The nanobody in this review covers a mixed surface on a winged helix-turn-helix DNA-binding protein from Brevibacterium: the exposed edge of a β-strand, part of a neighboring helix, and loops rich in tryptophan. The target sequence may represent a single domain of that protein. Every structure and every verdict on binding here comes from computation, with no measurement behind it.

Target: MTVASQHADRITMARRDAAEWVHRRGDGITRCTEQMSLLRVLAASVNEQWESDWTTKDLATAIGLSEEAVKHHLDVLGEQHAVYRFAINPDGQPASVPFTLNRFYPQRANVWGREPWLWR

Starting nanobody: QVQLVETGGGLVQAGGSLRLSCAASGNISSIVAMGWFRQAPGKQRELVAAITSDGITMYADSVKGRFTISRDNTKGSVYLQMNSLKPEDTAVYYCAALVKRSPGLFIAYWGRGTQVTVSS

The two are predicted to dock like this:
Amino acid sequence: MTVASQHADRITMARRDAAEWVHRRGDGITRCTEQMSLLRVLAASVNEQWESDWTTKDLATAIGLSEEAVKHHLDVLGEQHAVYRFAINPDGQPASVPFTLNRFYPQRANVWGREPWLWR
Amino acid sequence: QVQLVETGGGLVQAGGSLRLSCAASGNISSIVAMGWFRQAPGKQRELVAAITSDGITMYADSVKGRFTISRDNTKGSVYLQMNSLKPEDTAVYYCAALVKRSPGLFIAYWGRGTQVTVSS
Repeated sequence: MTVASQHADRITMARRDAAEWVHRRGDGITRCTEQMSLLRVLAASVNEQWESDWTTKDLATAIGLSEEAVKHHLDVLGEQHAVYRFAINPDGQPASVPFTLNRFYPQRANVWGREPWLWR
Repeated sequence: QVQLVETGGGLVQAGGSLRLSCAASGNISSIVAMGWFRQAPGKQRELVAAITSDGITMYADSVKGRFTISRDNTKGSVYLQMNSLKPEDTAVYYCAALVKRSPGLFIAYWGRGTQVTVSS
């Protein structure tokens, strides 16, 4: 098994786990069909750290909504502590800030650096 | 807009102690966590300790039991008591503040850093 193959396997497992998380937790996070669709799209595209690299424009295209509607829904999901964005680079302008799913929902996650806070 | 100023760095012999201080100014009411990161020459910046506005602490494994983070919530100040210092602790220490900008969006602000040098 190559390093590239091991990396692809870990991403596949993360996406499976995130999809199961949406199934298990989603109804507790939101009853909105459009917000649920956003959670599913994000979960299907996470990396190993549960980060999904989308623009709001591309998300809007993917689910058939206006960009303004997507921004509103992401704000609501953020208020529920389900989806975060962390702009932690002091130089300040990465091309995008990925969306992080909070796999510890309903606990708040602190993703300072790459490790979430785990408060049992 | 948050400004951070570190003080308390210096040269100390192994086994010694230092106390770092960080003062935050500006829009400090939006700060949800503060912490200390360090960067040794040729290494990546790493989290040392963090404390949330409600008092939850986190430490890197390498400093647990030796370093203590504390915060004065009324002044926006954070402190790092560093005991039993080792040459491996030699680094520039940066204060950081995590600011909630909107639902689900967090921005980190960084200080200039203060040098800590531990001689053997």

Numbering runs sequentially along each chain, without an antibody numbering scheme. In the starting model, the binder's CDR3 lies along the target strand, with G104, F106 and A108 making backbone hydrogen bonds to target R85 and A87. Binder A33, F37, A96 and L98 surround target W112, while CDR2 reaches target W117 and W119. All mutations are in the binder, and each design is built on and compared with the reference, meaning the best design so far.

The first design combines F106M and I107L in CDR3. F106 rests against target Y84 and F86 and hydrogen-bonds to the strand, whereas I107 only grazes target A87. Predicted binding is much weaker, and no reliable complex emerges. Losing the ring at 106 is a plausible cause, though I107L may contribute.

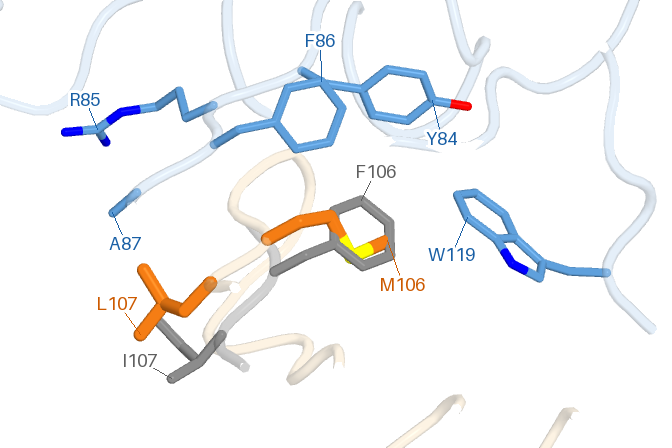
F106M and I107L near target Y84, R85, F86 and A87, with old side chains in gray, new ones in orange and target residues in blue. Each close-up shows one of several predicted models, with close polar atoms joined by dashes; a bond that most other predictions lack is treated as absent in the text.

T52R changes a CDR2 residue with no consistent target contact, and L105D replaces a CDR3 leucine lying against target R85. This design is predicted to bind far worse and cannot be placed with confidence. An acid beside an arginine looks attractive, but the short aspartate may offer too little surface to rest on it. The added arginine could also be responsible.

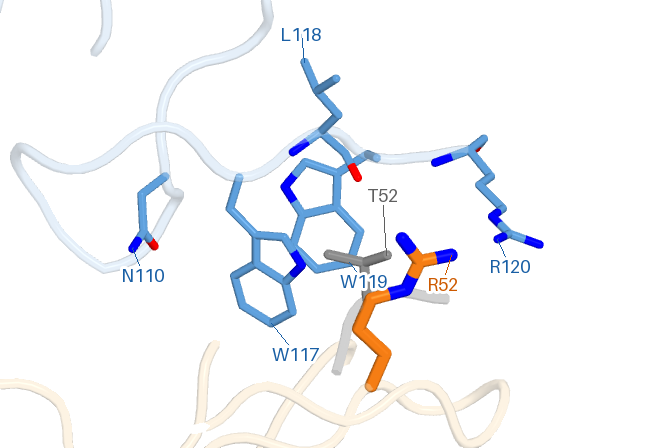
T52R, shown with target W117, L118, W119 and R120.

A96I enlarges a CDR3 alanine that touches target W112, while L105E puts a longer acid in place of the leucine on target R85. The pair is computed to be unfavorable, and its pose is uncertain. Isoleucine may crowd the tryptophan, or glutamate may replace leucine's nonpolar contact poorly.

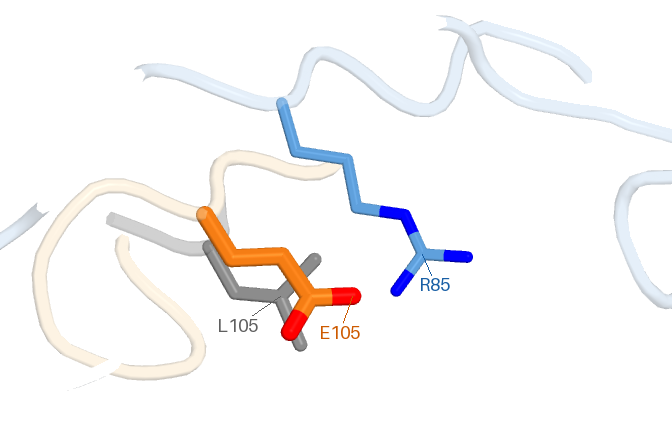
L105E beside target R85.

A97D and K100R alter CDR3 residues that only brush the target, at W112 and E79 respectively. The result is a poorer predicted binder with no dependable pose. Such light contacts explain little, although a charge at the base of CDR3 might disturb the loop.

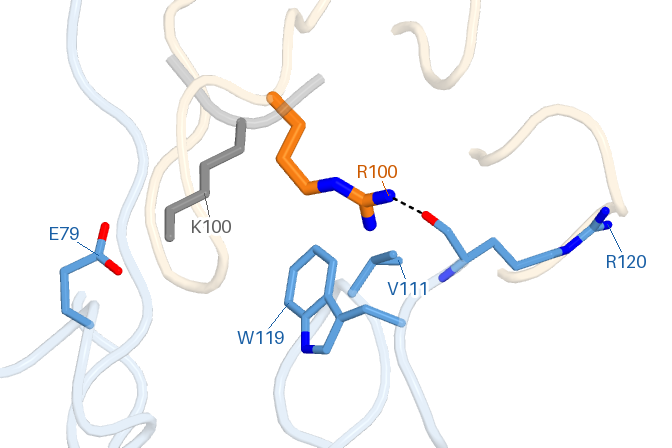
K100R with target E79, V111, W119 and R120.

G35Y in CDR1 and L98F in CDR3 both add rings near target W112, which the glycine skims and the leucine presses against. Predicted binding falls sharply, and the model settles on no clear arrangement. The rings may take up space that the tryptophan needs.

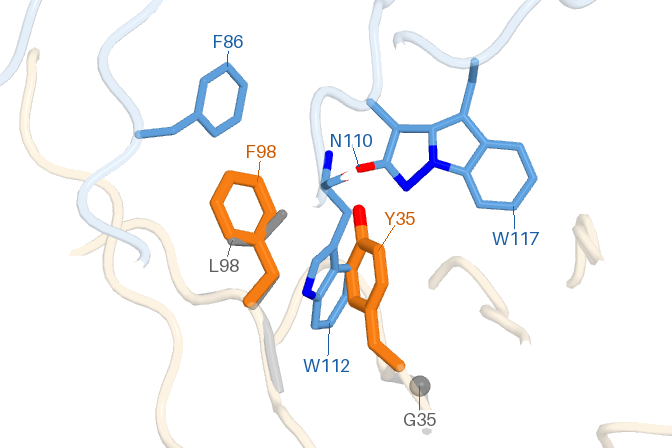
L98F and G35Y laid onto the earlier design's pose, with target F86, N110, W112 and W117.

F106L, made alone, swaps the ring that meets target Y84 and F86 for a branched aliphatic side chain. It is computed to be strongly unfavorable, leaving no trustworthy pose. Hydrophobicity alone is evidently insufficient here, and a flat ring probably fits the target's aromatic pair better.

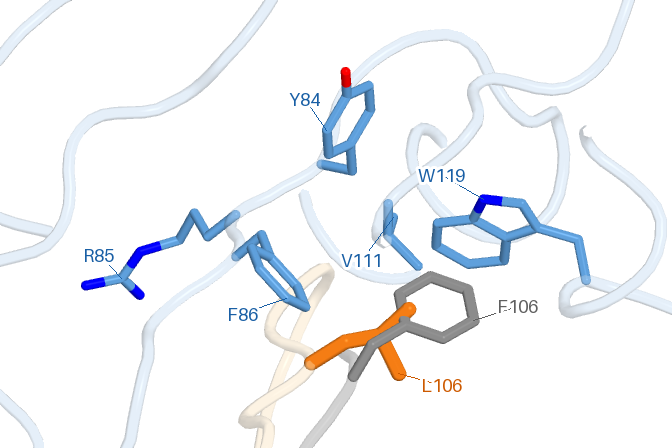
F106L with target Y84, R85, F86 and V111.

I107F and A108W enlarge adjacent CDR3 residues. I107 has only a glancing contact with target A87, while A108 hydrogen-bonds to that residue's backbone and sits against target I88. The design is predicted to bind worse, and its placement is unresolved. The extra bulk may keep the two backbones from pairing closely.

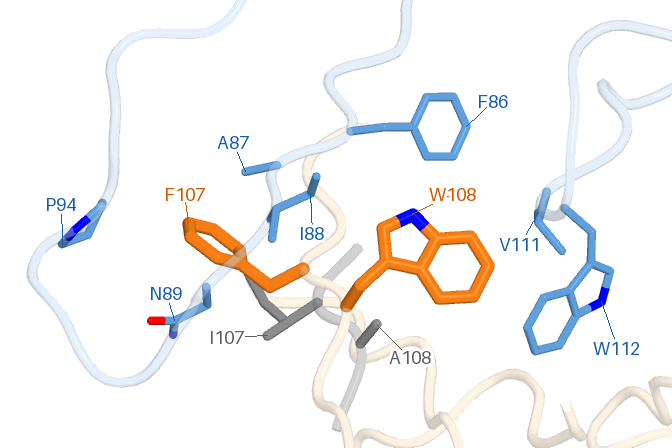
A108W and I107F among target F86, A87, I88, N89 and W112.

A97R puts a long, charged side chain where alanine grazes target W112, and F106P replaces the phenylalanine paired with the target strand. Predicted binding is far weaker, with no convincing complex. Proline lacks both the aromatic ring and the backbone NH used in strand pairing, which could explain the loss even without the arginine.

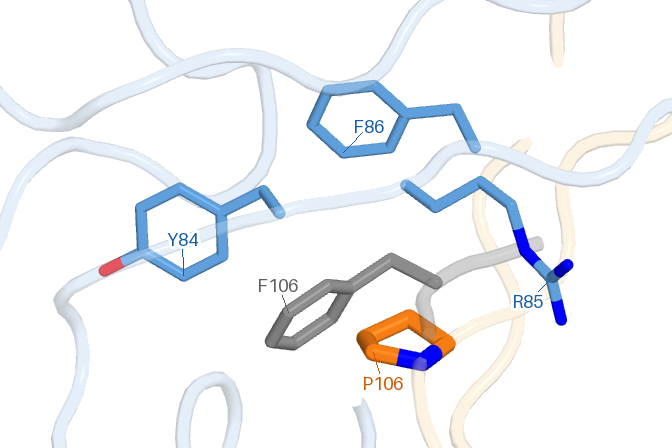
F106P beside target Y84, R85 and F86.

M34F changes a CDR1 residue at the fringe of target W112, and M58E replaces a CDR2 methionine resting on target W117. This design is a better predicted binder and becomes the reference, carrying both mutations forward. F34 remains marginal to W112, E58 lightly touches target R114, and binder I56 loses its contact with target W119. Glutamate may benefit from the nearby positive charge, or phenylalanine may firm up the nanobody's core, but the contacts do not settle this.

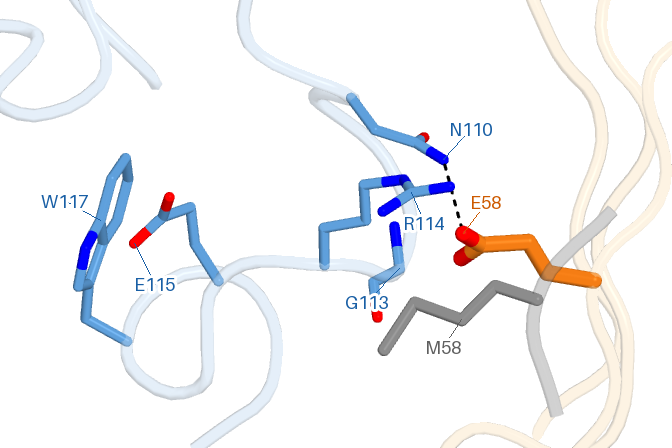
M58E with target N110, G113, R114, E115 and W117.

L105H exchanges the leucine on target R85 for a small polar ring. Predicted binding is essentially unchanged, so the reference stays. Histidine leans on R85 too, suggesting that this position needs a surface to lay against the arginine more than it needs leucine itself.

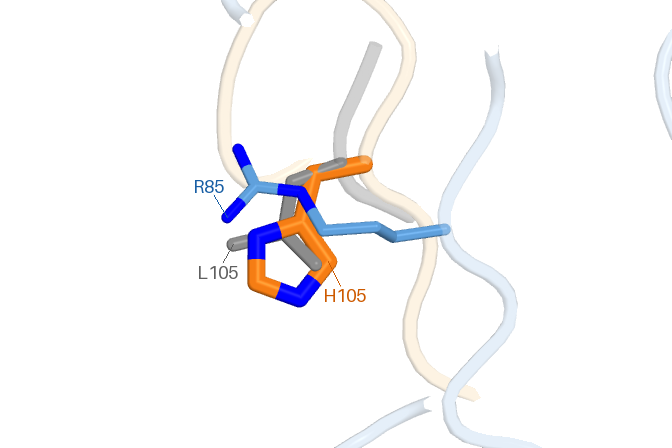
L105H next to target R85.

A33Y and G35S enlarge two CDR1 residues by target W112, which the alanine contacts and the glycine hardly reaches. The combination is predicted to bind much worse and yields no credible pose. Crowding of the tryptophan is again a likely reason, though neither mutation is tested alone.

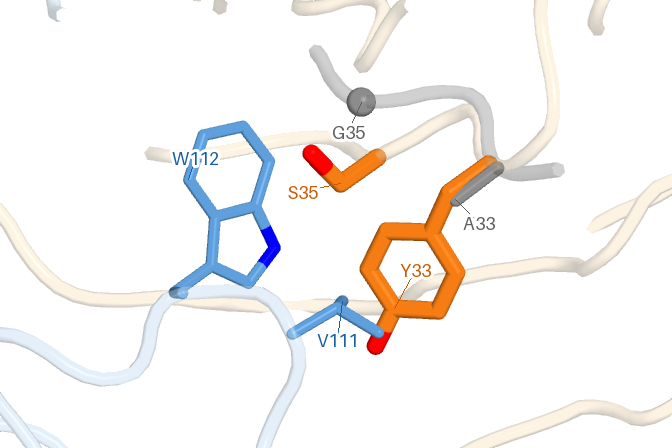
A33Y and G35S near target V111 and W112.

L98A trims a CDR3 leucine that, in the current reference, contacts both target V111 and W112. The mutation is computed to be favorable, and this design takes over as the reference. A98 still touches W112, although the V111 contact drops out in this model. The smaller side chain probably lets the tryptophan settle more comfortably, which also fits the loss seen when L98F accompanies G35Y.

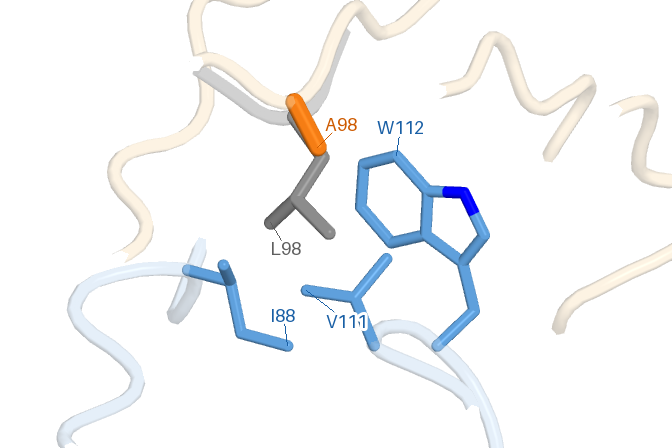
L98A with target I88, V111 and W112.

I56M replaces a CDR2 isoleucine now lying on target W117, and A97F enlarges the alanine at the edge of target W112. Predicted binding is much weaker. M56 has no lasting target contact, and F97 touches W112 only faintly despite its size. The lost packing may matter, as may strain from a ring at the base of CDR3.

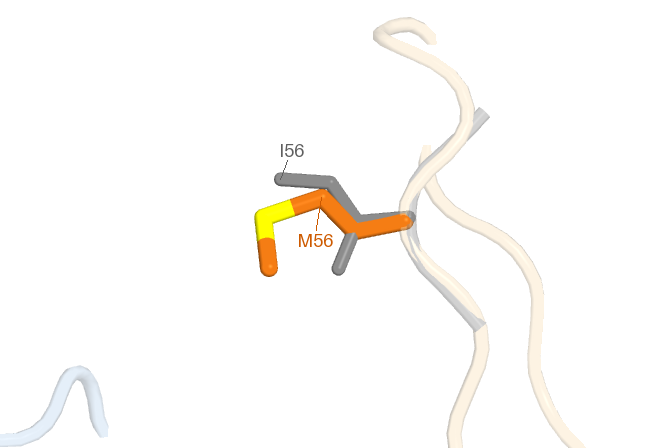
I56M, with the old binder laid onto the new pose and no target residue close enough to be drawn.

K100E reverses the charge of a CDR3 residue that brushes target E79, and L105Y puts tyrosine in place of the leucine on target R85. Predicted binding is stronger, and both mutations pass into the new reference. E100 makes no regular target contact, Y105 lies against R85, and binder framework residue W110 gains a hydrogen bond to the backbone of target I88. A broad ring can stack on arginine's positively charged end, a reasonable source of the gain, but K100E may share the credit.

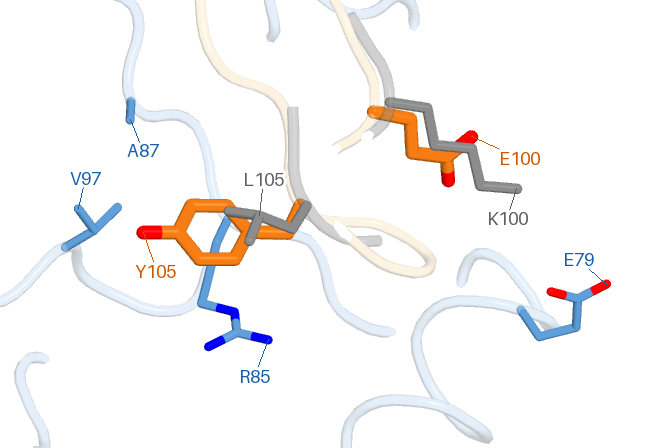
L105Y and K100E with target E79, R85, A87 and V97.

G104D adds a side chain to the glycine that hydrogen-bonds with the backbone of target R85, while Y105V removes the ring from that arginine's side. The design is a far poorer predicted binder, and its pose is in doubt. Aspartate may restrict the CDR3 turn or sit badly near the acidic target helix, and valine offers R85 little surface.

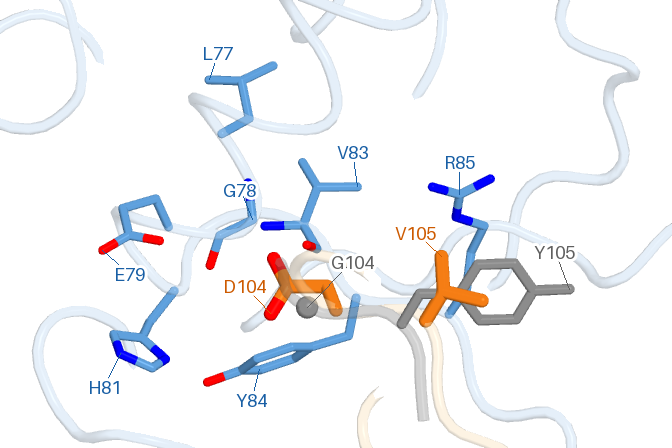
G104D and Y105V laid onto the earlier design's pose, with target G78, E79, Y84 and R85.

G104N and A108T change both ends of the paired stretch. G104 bonds to the backbone of target R85, and A108 bonds to target A87 while touching target I88 and W112. Together they are computed to be strongly unfavorable. The backbone bonds survive, and N104 adds contacts with target G78 and Y84. T108 hydrogen-bonds to target W112 but no longer rests on I88. The added contacts evidently do not compensate, perhaps because these tight positions suit very small residues.

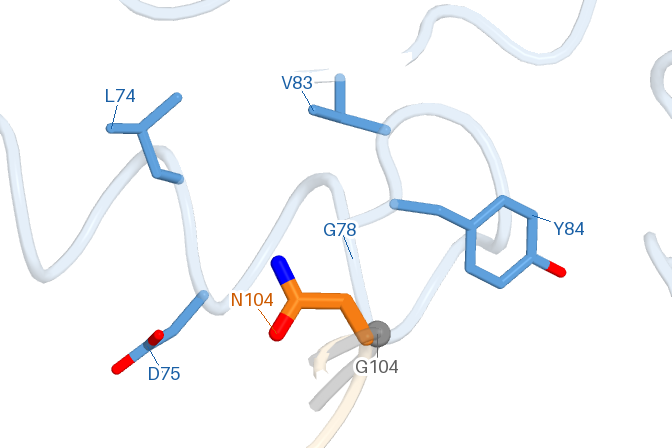
G104N with target L74, D75, G78, V83 and Y84.

P103S replaces the CDR3 proline against target D75 and E79, and F106I removes the ring that now meets target Y84, F86 and V111. This design is predicted to bind worse. S103 touches target G78 and E79, while I106 keeps the backbone bonds and its contacts with F86 and V111 but loses Y84. That fits a preference for a ring at 106, though serine may also loosen the turn.

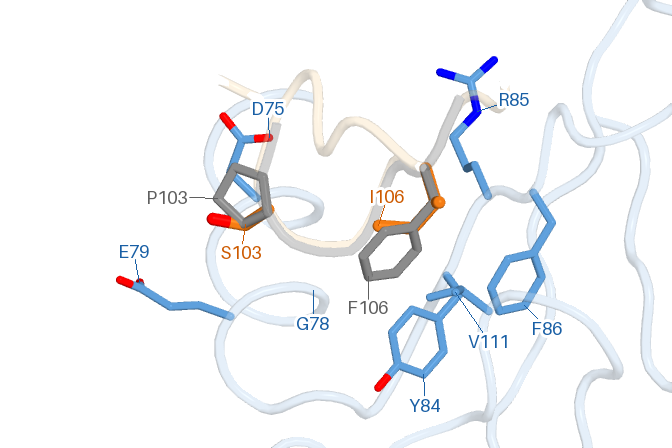
F106I and P103S with target D75, G78, E79, Y84, F86 and V111.

F34Y adds a hydroxyl to the CDR1 residue skirting target W112, and Y59W enlarges a CDR2 residue that stays clear of the target. Predicted binding is about the same, and neither mutation is kept. Y34 makes a backbone hydrogen bond to W112, which does not directly involve its new hydroxyl, and W59 remains out of contact. Both side chains probably contribute little to the interface.

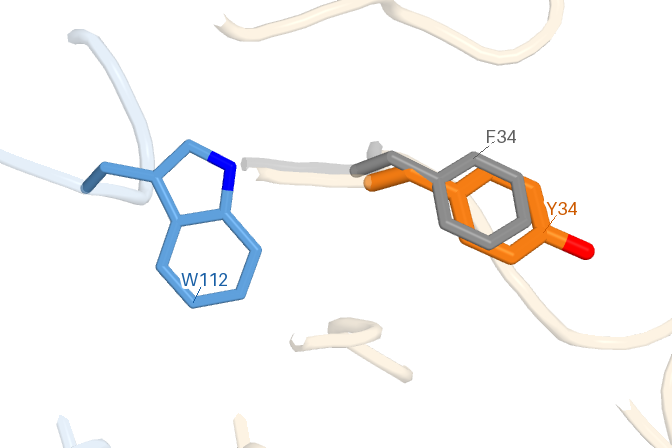
F34Y near target W112.

Y59R changes the same noncontacting CDR2 position, while F106Y adds a hydroxyl to the ring on target Y84, F86 and V111. The pair is computed to be neutral, leaving the reference in place. R59 does not engage the target, and Y106 preserves the phenylalanine's contacts and backbone bonds. Of the replacements tried at 106, only this aromatic one appears in a design that holds its ground.

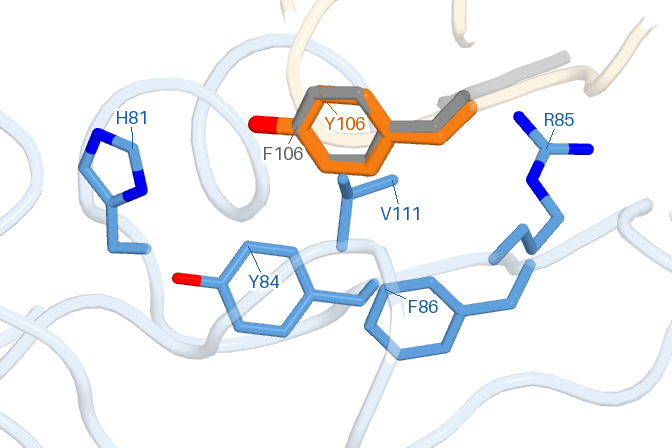
F106Y with target H81, Y84, R85, F86 and V111.

The best design overall carries M34F, M58E, L98A, K100E and L105Y. It is predicted to bind far better than the starting nanobody, and its interface is modelled with confidence. In this model, binder E58 rests on target W117, and binder A98 touches target V111 as well as W112.

Final nanobody: QVQLVETGGGLVQAGGSLRLSCAASGNISSIVAFGWFRQAPGKQRELVAAITSDGITEYADSVKGRFTISRDNTKGSVYLQMNSLKPEDTAVYYCAAAVERSPGYFIAYWGRGTQVTVSS

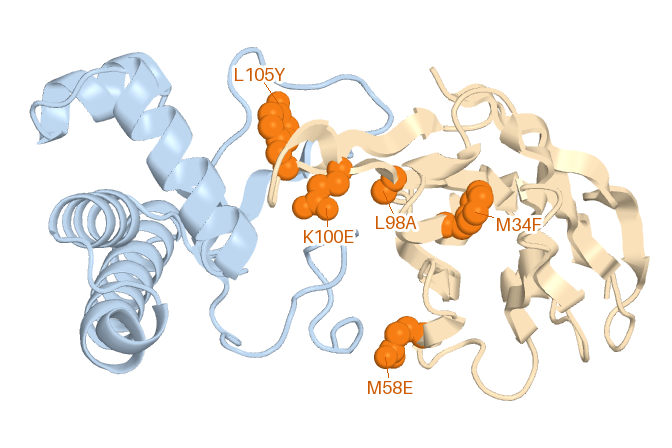
The whole final complex, with the target in pale blue, the binder in pale orange and side chains that differ from the start as orange spheres.

For this target, the predictions favor a CDR3 that pairs with the strand edge at R85 and A87 through binder positions 104, 106 and 108. Position 106 is best served by phenylalanine or tyrosine against target Y84, F86 and V111. Position 105 suits a side chain that can lie along target R85, with tyrosine in the best design and leucine or histidine also workable. Glycine at 104 and alanine at 108 are the safest choices. Binder P103 meets the target helix, and framework residues R45 and W110 cover target P90.

The predictions also favor leaving room for target W112, with small residues at binder 33, 35, 96 and 98, and framework F37 and L47 providing hydrophobic contact. The evidence is clearest for alanine at 98, which is tested alone. Glutamate is accommodated at binder 58 and 100, and position 59 appears permissive. The changes to avoid are a nonaromatic residue at 106 and, less certainly because they come in pairs, acids at 105, anything larger than alanine at 97, and added bulk at 104, at 108 or around target W112.